Mutating an antibody Fv against a bacterial DUF4258 domain-containing protein

The starting design is an antibody Fv whose heavy and light chains sit together over a helix and the adjoining loop and strand of a bacterial DUF4258 domain-containing protein.

Target: MYSAVLQRVRQKVRAGIYHLTQHAIEEMNHDDFFVEDLEHGIFSGKITERQKDLVTGEWKYVIIGNSTQKHKQIGVVLKEKHNVIIITVFWKVSK

Starting design: VH: QVQLVQSGAEVKKPGASVKVSCKASGYTFTDYVMHWVRQAPGQGLEWMGYINPQIGHTKYNEKFRGKATMTSDTSASTAYMELSSLRSDDTAVYYCARLPYSDAIEDYWGQGTTVTVSS VL: DIVMTQSPSTLSASVGDRVTITCKASQDINYFLAWYQQKPGKAPKLLISDADKLQSGVPSRFSGSGSGTEFTLTISSLQPDDFATYFCQQLLQLPFTFGQGTKLEIK

In silico complex, binder last:
């Protein structure tokens, strides 16, 4: 369903055309979440959900990707505009 | 108005190094990556790599890994590319650029920096 | 690496001619293709992004088409200012390779 959006997001991230919010930077530092994890999550993952911000009308996309660690998945929340805006990153513990 | 202004031409001997600068103005420097592209005399264009100045992250064309080092100074809105162990086949014009991406309206290129390597 | 092959390498044409330049990718790049014009001693200038998106300030005689592995740049009526070298570039995956260029010369 979201294959066109994911393809555009991946192209922009591959080209380095993304911006991290201050919140995302703080989460990366706190959780030992590196740029390599962010990129791996986007390139290997799927958009599992999109959310409409009822105030702005903008779409946010949640990507869940696998990690090299069997017990953890990579989570990324982002907007796709002229660049990709990384809003939130997190480790998702899978069962 | 977006501008990319590069440092002047350089003449170097084999084995030396050179550092090319690219000063950006007219936009928030940390919002966009800076690409480097080379063009040998009479030849086509060759993508060398980019730096993301927000976080210092780099990607290199493997052909130039170990040859080129890309850095930036966010306080000066300036990107740098250093070429080490220069050889005559490093003679080229080197461009910094904001290259197009999906829904991009414009690209921006520096004027080019000629690096000549001669014995 | 994705190899971008342009044809022809050199093209001779007259003012008023319709000109077509082809760019072929060694694998599927969807629509992630840009076209540039370069004049001697100058930096390249973007004409077309995303295969068919004409850039602001570029004359409407320029157009792009194609997807997947085969792309064309067309100049519908060649003008004196159009004599230059043209490059395609794929922007799907690293390294972001260029075609070898097509030199458009006055006949």
């Amino acid at each position: 369903m979201y294959s066109a959006v994911l393809q555009r997001v991946r192209q922009k991230v591959r080209a380095g055309i993304y911006h991290l919010t201050q919140h995302a930077i703080e989460e990366m530092n706190h959780d030992d979440f590196f740029v390599e994890d962010l990129e791996h999550g986007i390139f290997s993952g799927k958009i599992t959900e999109r959310q409409k911000d009822l105030v702005t009308g903008e779409w946010k996309y949640v990507i869940i990707g696998n990690s090299t660690q069997k017990h953890k998945q990579i989570g990324v929340v982002l907007k796709e505009k002229h660049n990709v805006i990384i809003i939130t990153v997190f480790w998702k513990v899978s069962k | 108005q977006v501008q990319l202004v590069q440092s002047g031409a350089e003449v170097k001997k084999p084995g030396a190094s050179v550092k090319v600068s690219c000063k950006a103005s007219g936009y928030t420097f940390t919002d966009y990556v800076m690409h480097w592209v080379r063009q040998a005399p009479g030849q086509g264009l060759e993508w060398m790599g980019y730096i993301n100045p927000q976080i210092g992250h780099t990607k290199y064309n493997e052909k130039f890994r170990g040859k080129a080092t890309m850095t930036s100074d966010t306080s000066a809105s300036t990107a740098y590319m250093e070429l080490s162990s220069l050889r005559s086949d490093d003679t080229a014009v080197y461009y910094c650029a904001r290259l197009p991406y999906s829904d991009a309206i414009e690209d921006y290129w520096g004027q080019g920096t000629t690096v000549t390597v001669s014995s | 690496d994705i190899v971008m092959t342009q044809s022809p390498s050199t093209l001779s044409a007259s003012v008023g001619d319709r000109v077509t330049i082809t760019c072929k990718a060694s694998q599927d790049i969807n629509y992630f293709l840009a076209w540039y014009q370069q004049k001697p001693g100058k930096a390249p200038k973007l004409l077309i992004s995303d295969a068919d998106k004409l850039q602001s300030g570029v004359p409407s005689r320029f157009s792009g088409s194609g997807s997947g592995t085969e792309f064309t740049l067309t100049i519908s009526s060649l003008q004196p200012d159009d004599f230059a070298t043209y490059f395609c570039q794929q922007l799907l995956q690293l390294p972001f390779t260029f075609g070898q260029g097509t030199k458009l010369e006055i006949k």

Every structure and effect on binding described here is a computed estimate, plausible perhaps, but never measured. Numbering is sequential along each chain. Antibody residues are labelled heavy or light, and all others belong to the target.

At the centre, heavy Tyr50 hydrogen-bonds to the backbone of Arg14 and Gly16, while heavy Val33 and light Phe96 cover Gly16 and Ala15. Heavy CDR2 extends toward Leu20, Val35 and Glu39, heavy CDR3 meets Lys12, Ile17 and His82, and the light chain lies along Gln7, Gln11 and Arg14.

1. The first step combines heavy p.His35Arg, p.Lys59Arg and p.Tyr101Thr with light p.Phe96Arg. The original residues respectively graze Ala15, form a salt bridge with Glu39, rest against Ile17 and His82, and cover Ala15. The variant comes out far behind in the prediction. No reliable pose emerges, so the cause is uncertain, although two arginines near nonpolar Ala15 may be hard to bury.

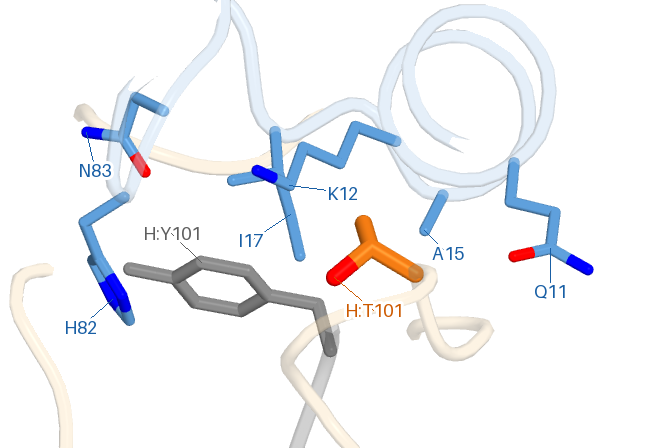
Heavy p.Tyr101Thr is shown with the old side chain in gray, the new one in orange, and target residues including Ile17 and His82 in blue. Here and below, any dashes link polar atoms that lie close in one sampled model; the description keeps to bonds found in a majority of the models.

2. Light p.Leu92Tyr replaces a residue whose backbone hydrogen-bonds to Arg14. Predicted affinity is essentially unchanged, and leucine stays. Tyrosine makes the same bond, which probably depends little on the side chain.

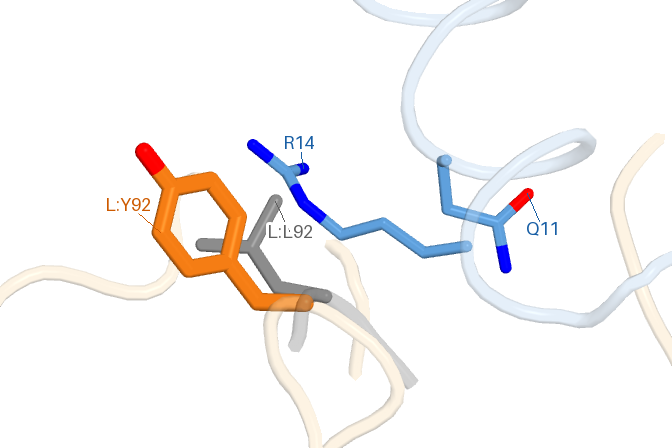
Light p.Leu92Tyr appears beside target Gln11 and Arg14.

3. Light p.Asn30Leu and p.Gln93Glu alter residues that just brush Gln7 and Arg14, respectively. The pair comes out about level in the prediction and is set aside. Both contacts become closer, and the backbone of heavy Asp31 bonds to Asn83, but these additions bring no evident benefit.

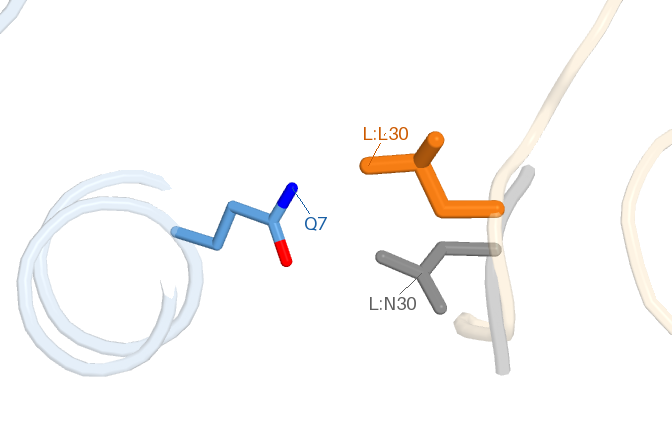
Light p.Asn30Leu is shown with target Gln7.

4. Heavy p.Pro100Thr and p.Tyr101Phe change a CDR3 proline without steady target contact and a tyrosine lying against Ile17 and His82. Together they are predicted to stabilize the complex greatly, and both are carried forward. The threonine grazes Ile17, the phenylalanine moves onto Ala15, and heavy Ala104 and Ile105 replace heavy Asp103 against His82. Removing the proline constraint and the hydroxyl may let the loop settle into better nonpolar packing, though their contributions cannot be separated.

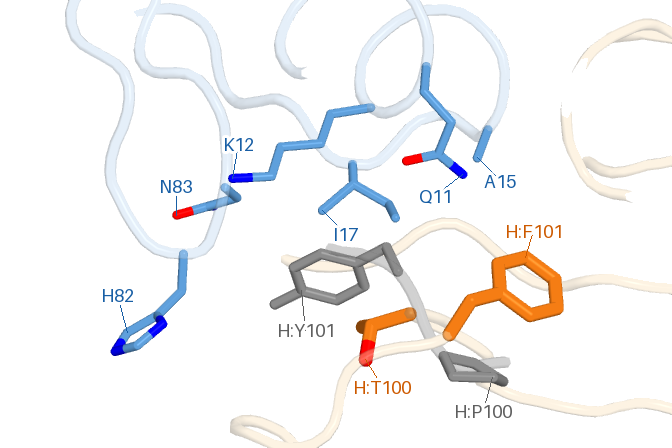
Heavy p.Pro100Thr and p.Tyr101Phe appear near target Ala15, Ile17 and His82.

5. This step joins heavy p.Tyr32Phe, p.Val33Ala and p.Ala104Glu with light p.Leu91Ala. Beforehand, the tyrosine has no steady contact, the valine covers Gly16, the alanine meets His82, and the leucine brushes Gln11. The set is expected to enhance affinity and gives the best design so far. Heavy Phe32 now lies against Ile17 and His82, heavy Ala33 still covers Gly16, heavy Glu104 loses steady contact, and the light Ala91 backbone bonds to Gln11. Heavy Asp31 gains hydrogen bonds to His82 and Asn83, and heavy His35 to the Ala15 backbone. Heavy CDR1 plausibly seats more closely, but no single mutation can be credited.

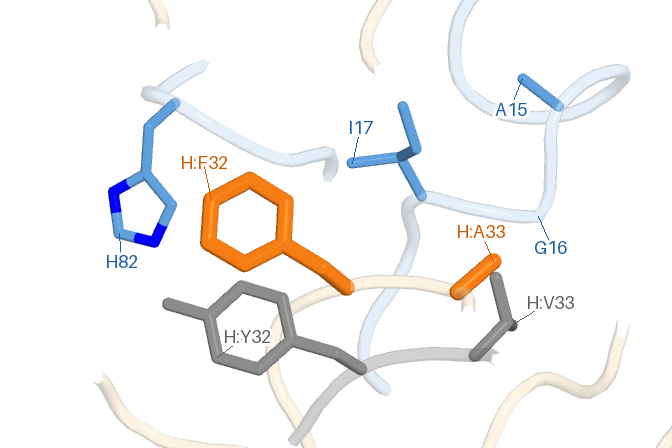
Heavy p.Tyr32Phe and p.Val33Ala are shown with target Ala15, Gly16, Ile17 and His82.

6. Heavy p.Phe32Tyr and p.Ile105Leu accompany light p.Leu92Phe and p.Leu94Arg. Both heavy residues touch His82, the phenylalanine also meets Ile17, and both leucines adjoin Arg14. This combination is predicted to destabilize the complex and is dropped. Light Arg94 gains a salt bridge with Glu39, but heavy Tyr32 disengages and heavy Asn52 loses its bond to Gly16. The restored hydroxyl may suit the Ile17 patch poorly.

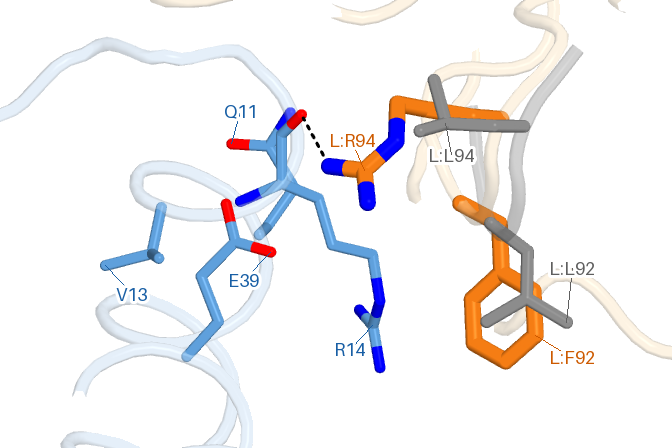
Light p.Leu92Phe and p.Leu94Arg appear near target Arg14 and Glu39.

7. Heavy p.Gln54Tyr replaces a residue that contacts His19 and Leu20 and hydrogen-bonds to the Leu20 backbone. It comes out behind in the prediction, so glutamine remains. Tyrosine preserves those interactions, while heavy Tyr50 loses its packing against Arg14. Perhaps the larger ring shifts the loop.

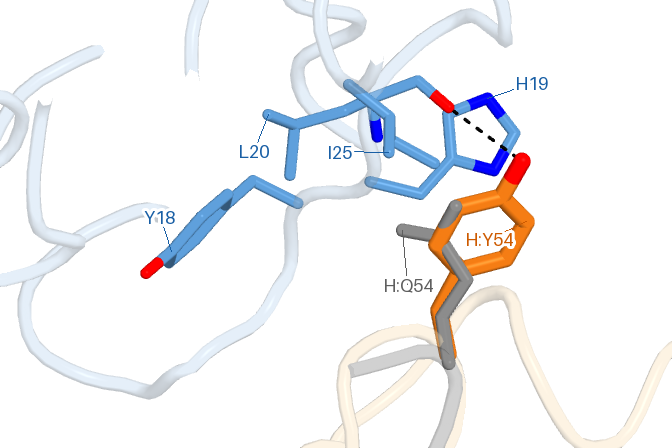
Heavy p.Gln54Tyr is shown beside target Tyr18, His19, Leu20 and Ile25.

8. Heavy p.Tyr50His and p.Phe101Leu exchange two rings, the first spanning Arg14 to Gly16 and the second covering Ala15. Reduced affinity is expected, and neither is kept. Histidine retains only the bond to the Arg14 backbone, and leucine merely grazes Gln11. The smaller side chains probably cover this central surface less well.

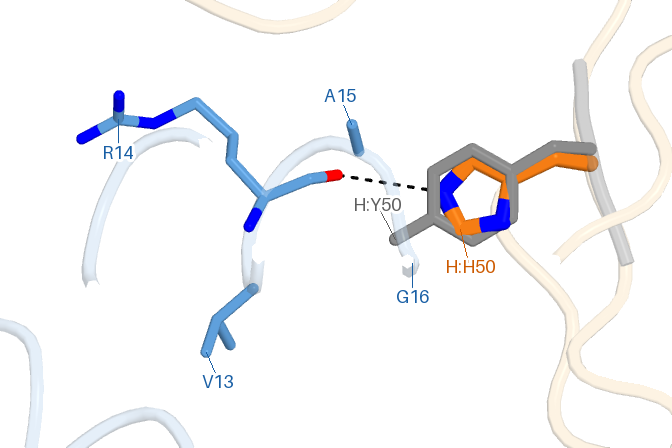
Heavy p.Tyr50His appears with target Val13 through Gly16.

9. Heavy p.Ile55Leu reshapes a side chain resting on Tyr18, Leu20 and Val35, while light p.Leu92Lys changes a residue bonded through its backbone to Arg14. The prediction puts this pair behind the best design so far. Both positions keep their contacts, but heavy Asp31 switches its hydrogen bond from His82 to His19, and heavy Thr100 leaves Ile17. Other bonds appear, so the contacts offer no clear explanation.

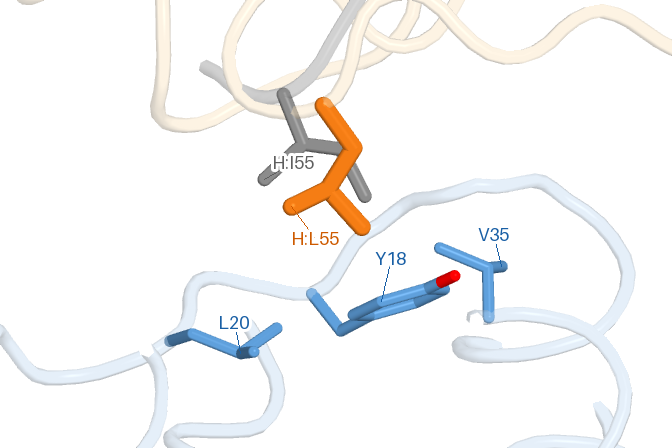
Heavy p.Ile55Leu is shown against target Tyr18, Leu20 and Val35.

10. Heavy p.Lys59Met and p.Ile105Tyr alter the partners of Glu39 and His82, respectively. They are predicted to destabilize the complex and are discarded. Tyrosine still meets His82, but methionine makes no steady contact, and heavy Tyr50 loses interactions with Arg14 and Gly16. Losing the salt bridge is a likely contributor.

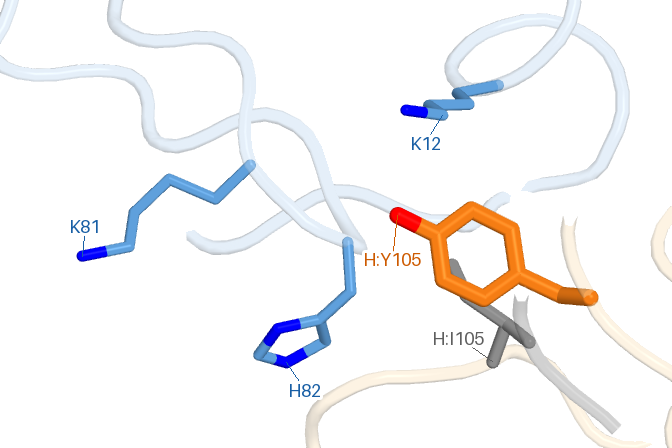
Heavy p.Ile105Tyr appears near target Lys12, Lys81 and His82.

11. Light p.Tyr31Ser shortens a side chain that hydrogen-bonds to Gln7. Little change in affinity is expected, and tyrosine is retained. Serine has no lasting target contact, suggesting that this peripheral bond contributes little.

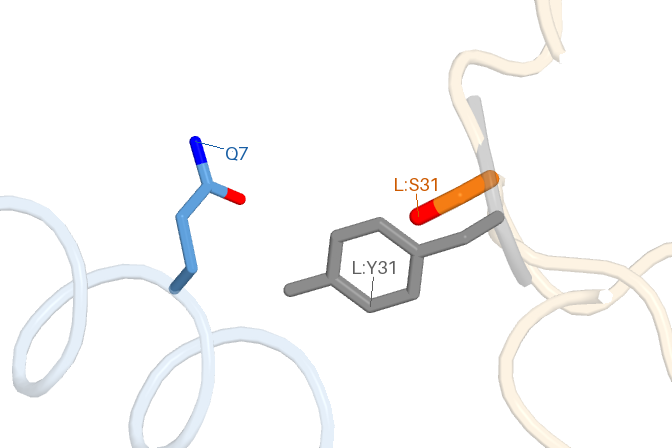
Light p.Tyr31Ser is shown beside target Gln7.

12. The heavy chain receives p.Asp31Gln, p.Ala33His, p.Asn52Val and p.Lys59Arg. In order, the old residues engage His82 and Asn83, Gly16, the backbone of Gly16 and Tyr18, and Glu39. The prediction places the variant far behind, with no dependable binding arrangement. Histidine may crowd Gly16, and a valine side chain cannot hydrogen-bond, but the cause remains unresolved.

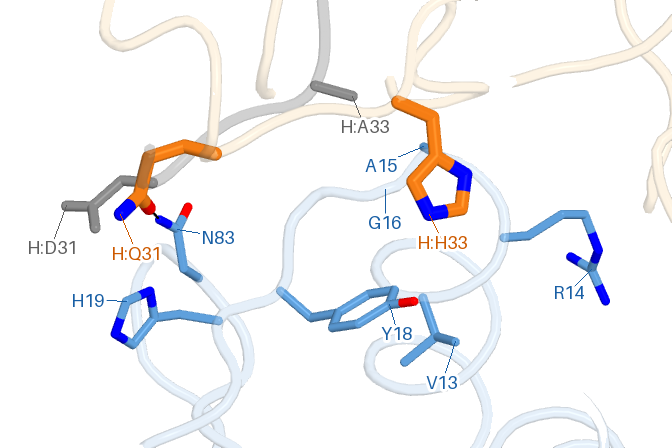
Heavy p.Asp31Gln and p.Ala33His appear with target residues including Gly16, His19 and Asn83.

13. Heavy p.Lys59Tyr changes only the salt-bridge partner of Glu39. It is expected to reduce affinity sharply, so lysine stays. Tyrosine touches and hydrogen-bonds to Glu39, while heavy Asp31, Asn52 and Thr100 each lose an interaction. A neutral bond apparently substitutes poorly for the charge pair. Because the methionine variant in step 10 suffers less, ring bulk may matter too.

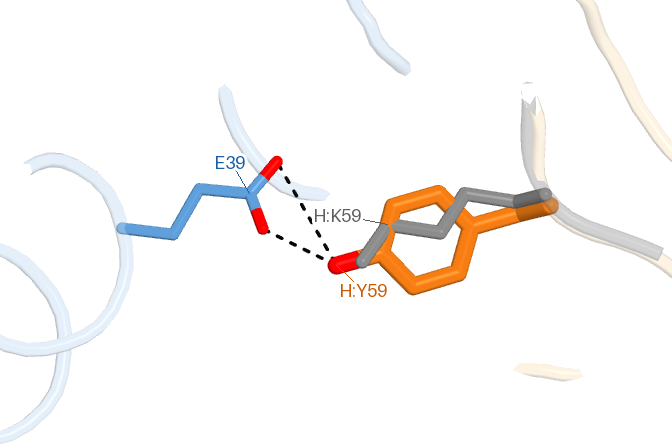
Heavy p.Lys59Tyr is shown with target Glu39.

14. Heavy p.Asp31Gln and p.Gln54Ser replace an aspartate bonded to His82 and Asn83 and a glutamine contacting His19 and Leu20. The pair comes out behind in the prediction and is not retained. Heavy Gln31 keeps the backbone bond to Asn83 but trades His82 for His19, and heavy Ser54 no longer reaches Leu20. Either lost hydrogen bond could contribute.

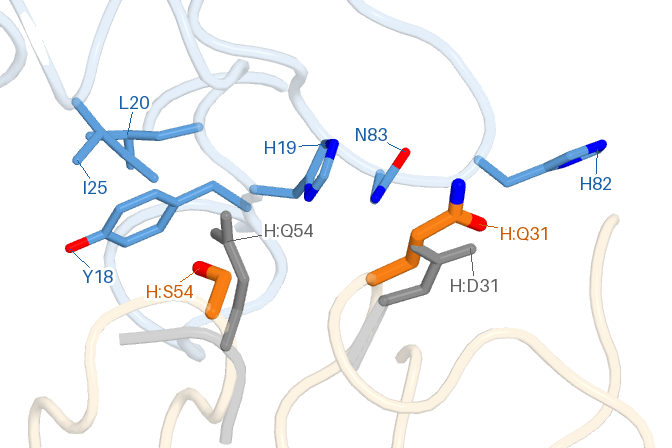
Heavy p.Asp31Gln and p.Gln54Ser appear near target His19, Leu20, His82 and Asn83.

15. Heavy p.Asn52Leu and p.Phe101Leu join light p.Asn30Asp and p.Leu94Gln. Heavy Asn52 bonds to the Gly16 and Tyr18 backbone, heavy Phe101 covers Ala15, and the light residues skim Gln7 and Arg14. A less stable complex is predicted, and the set is dropped. Both light residues gain hydrogen bonds, but heavy Leu52 only rests against Tyr18 and heavy Leu101 leaves Ala15. Gains at the rim seemingly fail to repay losses at the centre.

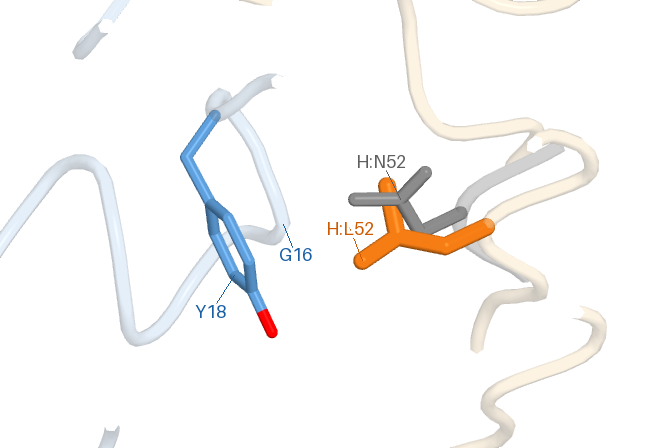
Heavy p.Asn52Leu is shown beside target Gly16 and Tyr18.

16. Light p.Phe32Glu replaces a ring lying against Gln11 with an acidic side chain. It comes out ahead in the prediction and is kept. Glutamate forms a salt bridge with Arg14, while Gln11 exchanges its bond to light Ala91 for bonds to light Asp50 and the heavy Phe101 backbone. Matching the charge and polarity of this helix face probably explains the gain.

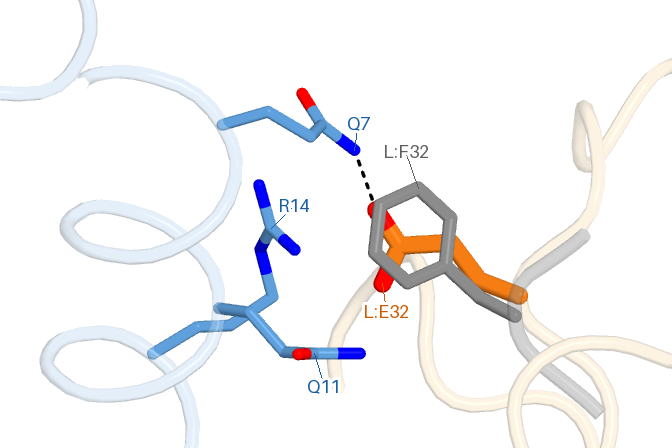
Light p.Phe32Glu appears with target Gln7, Gln11 and Arg14.

The best design overall carries heavy p.Tyr32Phe, p.Val33Ala, p.Pro100Thr, p.Tyr101Phe and p.Ala104Glu, with light p.Phe32Glu and p.Leu91Ala. It comes out far ahead of the start in the prediction, with a confidently modelled interface.

Final design: VH: QVQLVQSGAEVKKPGASVKVSCKASGYTFTDFAMHWVRQAPGQGLEWMGYINPQIGHTKYNEKFRGKATMTSDTSASTAYMELSSLRSDDTAVYYCARLTFSDEIEDYWGQGTTVTVSS VL: DIVMTQSPSTLSASVGDRVTITCKASQDINYELAWYQQKPGKAPKLLISDADKLQSGVPSRFSGSGSGTEFTLTISSLQPDDFATYFCQQALQLPFTFGQGTKLEIK

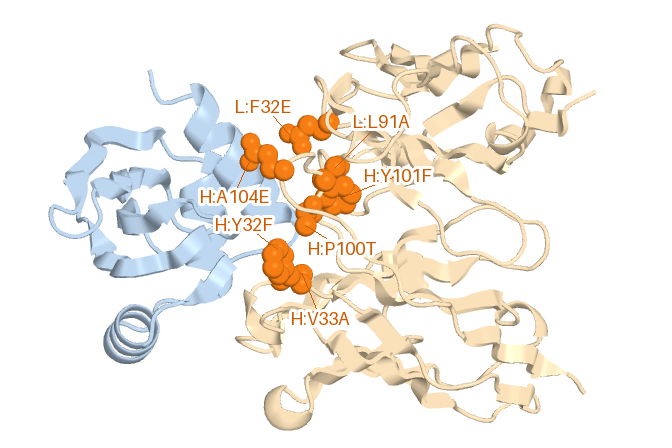
The final complex is shown with the target in pale blue, the antibody in pale orange, and side chains that differ from the start as orange spheres.

Against this target, the predictions favor close coverage of Arg14 through Tyr18. That means aromatic rings at heavy 50, heavy 101 and light 96, a small residue at heavy 33, and hydrogen bonds to the target backbone from heavy His35, Tyr50 and Asn52. Nearby, they favor heavy Phe32, Thr100 and Ile105 on the Ile17 and His82 patch, heavy Ile55 against Leu20 and Val35, and polar heavy Asp31 and Gln54 reaching His82 and the Leu20 backbone.

Many of these preferences rest on grouped mutations. The clearest individual evidence supports complementary charges, with lysine at heavy 59 for Glu39 and glutamate at light 32 for Arg14. The predictions disfavor tyrosine at heavy 54 or 59, and combinations that crowd the centre, shrink its rings or trade its hydrogen bonds for contacts at the rim.